User: What surface does this nanobody cover on UspA, a universal stress protein from Paracoccaceae?
Target: MYRKIVFPVDLTHIDQLARALQTAIDLALHYKAEICFLGVTGTAPSAIARTPHDYENKLAAFASEQGLAHGLTTSFKACLSHDPTIDTDKTLLAAIEELGGDLVVMQTHAPQALDYVWAGHGDTIAARSQASVFLVR
Starting nanobody: EVQLVESGGGVVQPGGSLRLSCAASGSISSFDIMAWYRQAPGKQRELVALITRGGSINSADSVKGRFTISRVNAKDTVYLQMNSLRPEDTALYYCYMQEVSDGEIDEYWGQGTLVTVSS

The predicted pose of the binder on its target:
């Protein structure tokens, strides 16, 4: 049914995405699907990464960890965003289409992380994407 | 190029313990993933346990509660403490390390150390 799951991840708050992550892993195992971990970063240094290149390396390592730990094929895509309040929906929609994702699994909100980068964007993705969307609360 | 040398394998009775060591020729603080794999006769190689640079640990269900992966960066060494050993744990055990640099994944494997669990 599904072949490629896109999982929007926030590396700064990964500890608060456990339910969404486990959901994506369970579905990937069930359908024998691959997971692409989709991240977004700006150009300025952050707590997780000093540069976009550093961010990409950390996202790649995270994806590799998940693949090795669960026996899954994984990949990653790190997207650069100058203005997350304007570009995040556009960036995510474009990435899902570019990657050929047929299912998106994402955490809708992280109540203990007010700066969760994907907070509130699930509704737009569900309305506008051609992919199936699984919004985890 | 980093070389990985395993030690600590041997023959033990069921219920026994062994501690495997994997000594790296360079610093392990640069690796993103450090792990132990095993391959039993007639089976595919399987993950036993991994530890990440950040300290996250994942273990195969078959060894949870019995095997513990750890690392000591100052010694450039990764360990696998194996307790309550069973005959099905008999395998060639491999050390594995992975580094992500410049968007590429570099993988390093040891030669393996044999663990035999028999009565």

Expert: It covers a mostly helical patch, including target H53, N57, A61, S64, E65, L68 and A69. Structures and binding changes here are computed, with nothing measured in a lab. Numbering is sequential along each chain, not an antibody scheme. Each step makes swaps in the binder's parent sequence, the best design so far.

User: What happens to binding with V100I and S101V?

Expert: It is predicted to improve, and this becomes the parent sequence. In CDR3, V100 lies against target N57 and A61, while I100 meets A60 and A61. V101, like the serine, only grazes N57. The larger isoleucine may fill the space over the alanines better, though neither swap is tested alone.

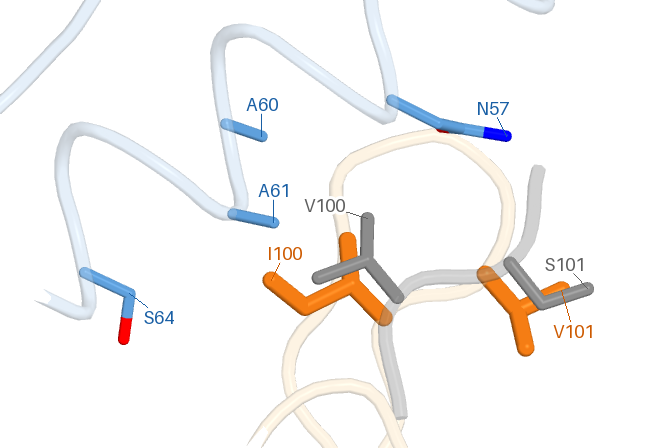
V100I and S101V near target N57, A60, A61 and S64, with old side chains gray, new ones orange and target residues blue. Only one of the repeated predictions is pictured each time, with dashes for its possible hydrogen bonds; the discussion ignores those that don't recur across predictions.

User: Rank Q98E with E99K against the parent sequence.

Expert: The parent is predicted to bind far more strongly. In CDR3, Q98 hydrogen-bonds to target S64, while E99 has no lasting contact. The variant cannot be placed reliably, so its contacts are unknown and either charge change could be responsible.

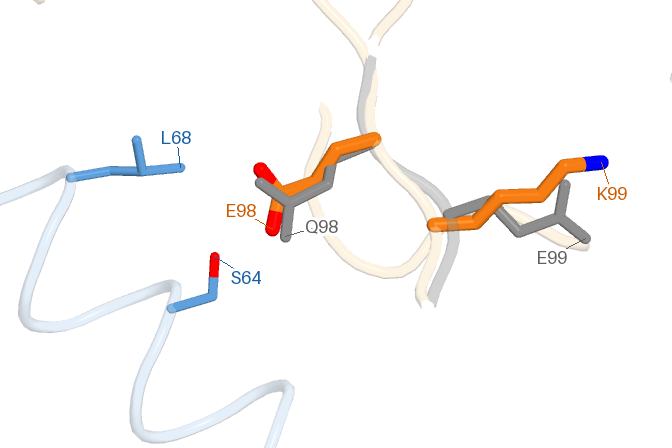
Q98E and E99K overlaid on the parent's pose, near target S64 and L68.

User: Is S56N with E107P favorable or unfavorable?

Expert: Strongly unfavorable in the prediction, with no dependable pose. S56 in CDR2 hydrogen-bonds to target E65 in the parent. E107 makes no consistent contact, but proline there could distort CDR3's backbone.

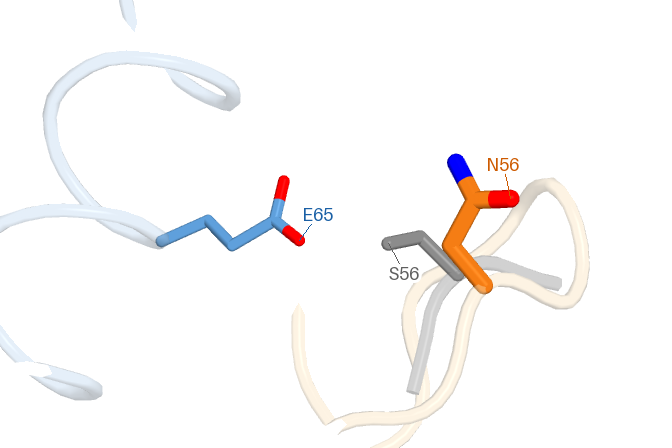
S56N overlaid on the parent's pose, near target E65.

User: Do M34T, S56N and I105G help?

Expert: No, predicted binding falls sharply and the placement is uncertain. Besides changing E65's serine partner, they alter I105 in CDR3, which brushes target S64, and M34 in CDR1. M34 has no stable contact but usually faces a nanobody's core, so threonine might undermine loop support.

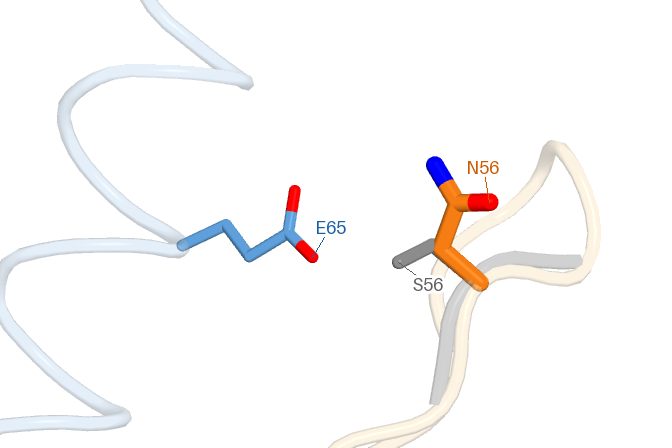
S56N superimposed on the parent's pose, beside target E65.

User: What do D32L, N58F and D102S do?

Expert: Modeled binding gets much weaker, with no clear pose. In the parent, D32 in CDR1 rests on target A61, N58 in CDR2 hydrogen-bonds to E65 and touches A69, and D102 in CDR3 hydrogen-bonds to H53 and, through its backbone, N57. Phenylalanine cannot supply N58's bond, and serine may fall short of H53.

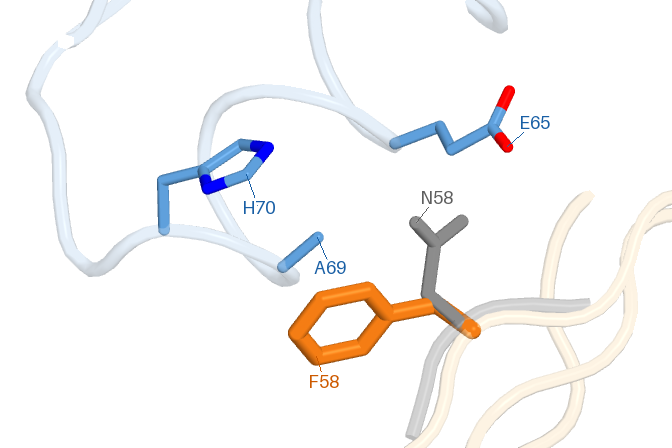
N58F overlaid on the parent's pose, near target E65, A69 and H70.

User: Which ranks higher, the parent or L50V, Q98Y and G103V?

Expert: The parent, by a wide predicted margin. L50 in CDR2 touches target A69, Q98 bonds to S64, and the backbone of G103 in CDR3 bonds to N57. The variant has no trustworthy pose, but shortening the leucine or crowding the other sites could spoil the fit.

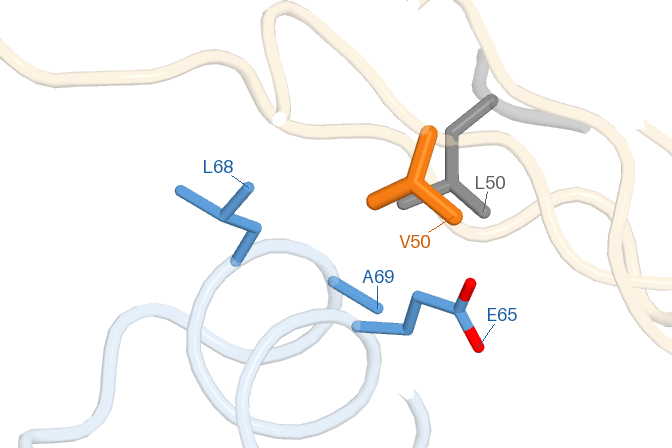
L50V beside target E65, L68 and A69.

User: How would you class R53I, Q98E and I105G?

Expert: Favorable in the prediction, so this is the new parent sequence. E98 keeps the hydrogen bond to target S64. Binder position 53 in CDR2 has no regular contact before or after, G105 gives up the slight touch on S64, and framework L47 loses target A69. These contacts don't explain the gain. Q98E and I105G are evidently tolerated here, so their earlier setbacks may reflect the accompanying swaps.

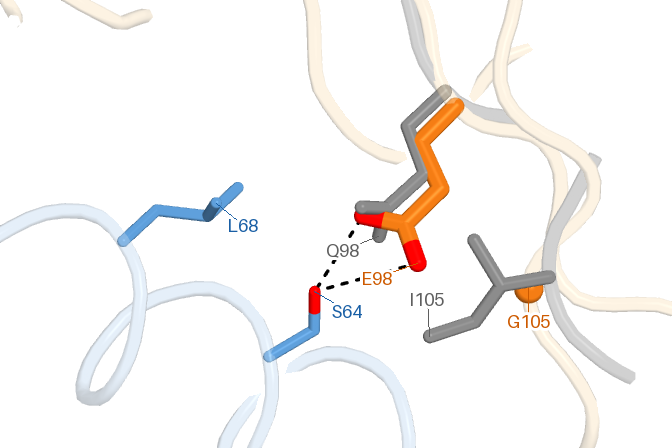
Q98E and I105G near target S64 and L68.

User: Do I33V and D102T make it bind better?

Expert: No, it is expected to bind far worse, and no convincing pose emerges. I33 in CDR1 spans target S64, E65 and L68, and valine may cover less. Threonine removes the carboxylate that suits target H53.

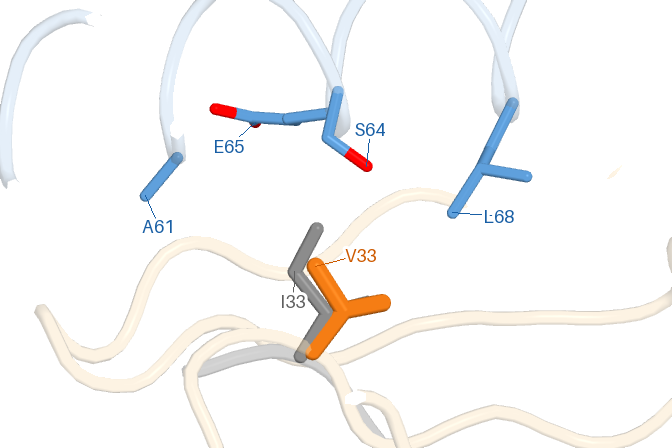
I33V overlaid on the parent's pose, near target A61, S64, E65 and L68.

User: What if we go with I33Y, Y96M and E98Y?

Expert: Predicted binding drops steeply, leaving the pose unresolved. I33 and CDR3's Y96 both press on target L68, and E98 bonds to S64. New rings at 33 and 98 might crowd the helix, while methionine lacks Y96's flat face.

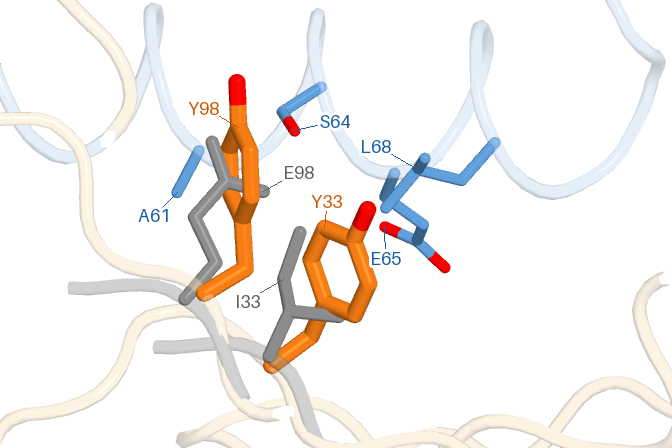
I33Y and E98Y overlaid on the parent's pose, near target A61, S64, E65 and L68.

User: Rank S56N, G103S and E107P against the parent.

Expert: The parent appears far stronger in the prediction, and the variant's placement is unreliable. S56 bonds to target E65, and G103's backbone to N57, possibly in a shape that favors glycine. S56N and E107P have already fared badly together, so G103S cannot be singled out.

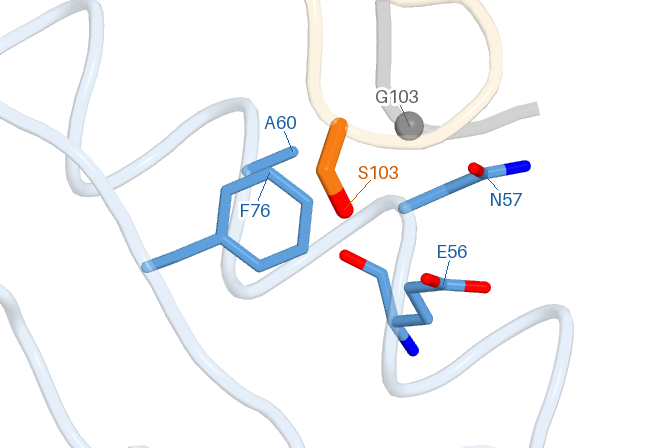
G103S overlaid on the parent's pose, near target E56, N57, A60 and F76.

User: Are Y96I and I100V favorable?

Expert: They are computed to be very unfavorable, with no settled pose. Y96 covers target L68, and I100 now spans N57, A60 and A61. Both replacements are smaller, so packing may thin at both sites.

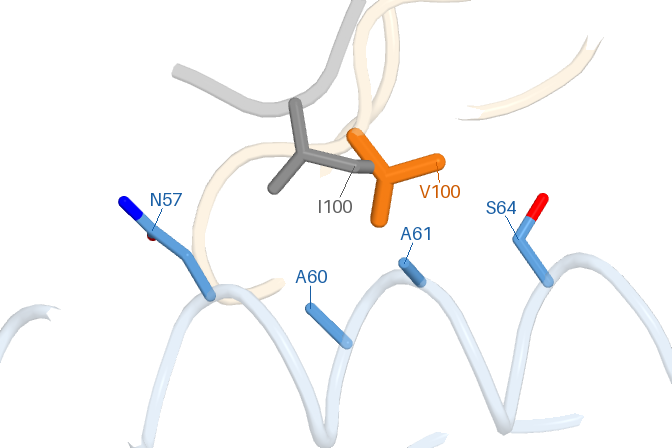
I100V overlaid on the parent's pose, near target N57, A60, A61 and S64.

User: Does D32W with I100M raise binding?

Expert: No, predicted binding is much poorer and the docking is uncertain. D32 and I100 both touch target A61. Tryptophan may be too bulky there, and flexible methionine may fit less snugly than isoleucine.

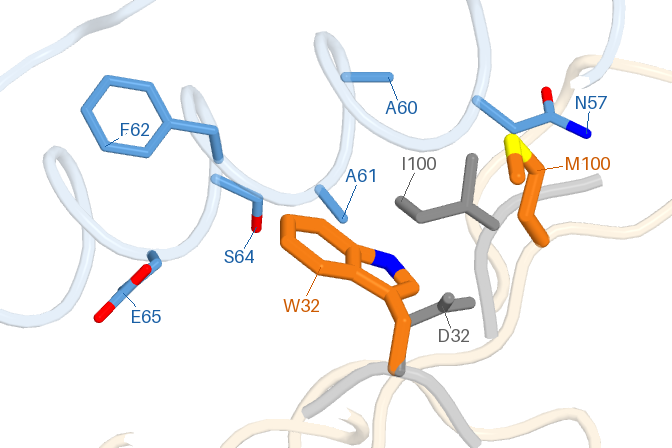
D32W and I100M overlaid on the parent's pose, near target N57, A60, A61, F62, S64 and E65.

User: What happens with L50R, E98Q and D102L?

Expert: Modeled binding weakens greatly, without a credible pose. Arginine puts charge where L50 meets nonpolar target L68 and A69, and leucine cannot make D102's side-chain bond to H53. Glutamine at 98 bonds to S64 in earlier parents, making it a less likely cause.

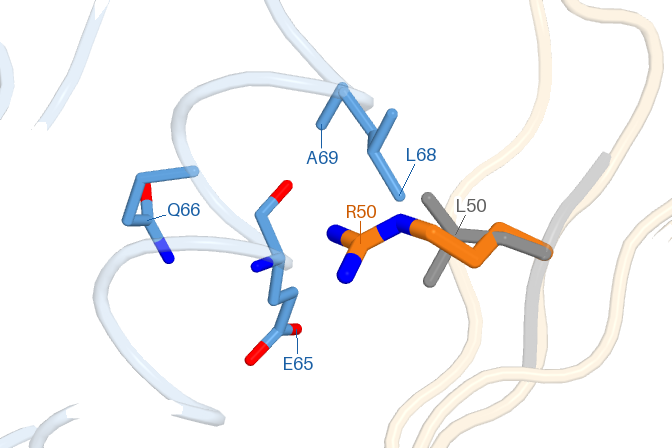
L50R overlaid on the parent's pose, near target E65, Q66, L68 and A69.

User: How do Y96H and G103K compare with the parent?

Expert: The parent is predicted to be much stronger, and the variant cannot be positioned with confidence. Histidine offers target L68 a smaller, more polar ring, and lysine may disturb G103's backbone bond to N57.

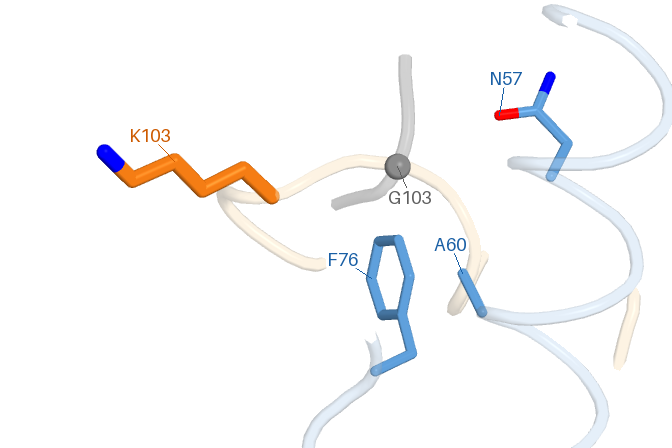
G103K overlaid on the parent's pose, near target N57, A60 and F76.

User: Is S56N with D106I favorable or unfavorable?

Expert: Favorable in the prediction, and both are carried forward. N56 only skims target E65, where serine has a hydrogen bond, and position 106 in CDR3 has no persistent contact either way. The contacts leave the gain unexplained, but the serine's bond looks dispensable.

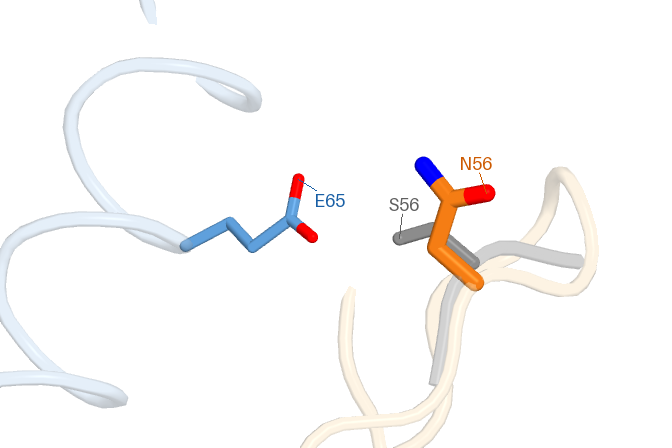
S56N beside target E65.

User: Which design is best overall, and what does this target want?

Expert: That last variant, with R53I, S56N, Q98E, V100I, S101V, I105G and D106I. It is predicted to bind far better than the start, with a moderately confident interface.
Final nanobody: EVQLVESGGGVVQPGGSLRLSCAASGSISSFDIMAWYRQAPGKQRELVALITIGGNINSADSVKGRFTISRVNAKDTVYLQMNSLRPEDTALYYCYMEEIVDGEGIEYWGQGTLVTVSS

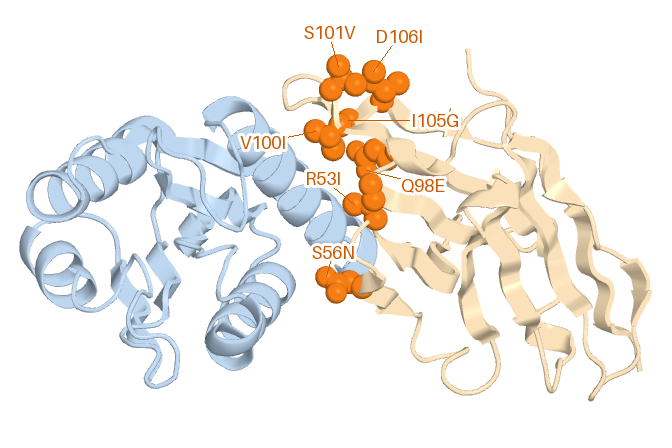
The final complex, with the target pale blue, the binder pale orange and changed side chains as orange spheres.

The predictions favor nonpolar packing along the target helix: binder I33, L50 and Y96 around L68, and I100 over A60 and A61. They also favor hydrogen bonds from binder N58 to E65, glutamate or glutamine at 98 to S64, D102 to H53, and G103's backbone to N57, with binder D32 resting on A61 and T52 on E65.

They discourage shrinking the packing residues, adding aromatic bulk at 32, 33, 58 or 98, putting charge at 50, replacing D102 or G103, and introducing proline at 107. Because every step combines swaps, each of these warnings remains an inference.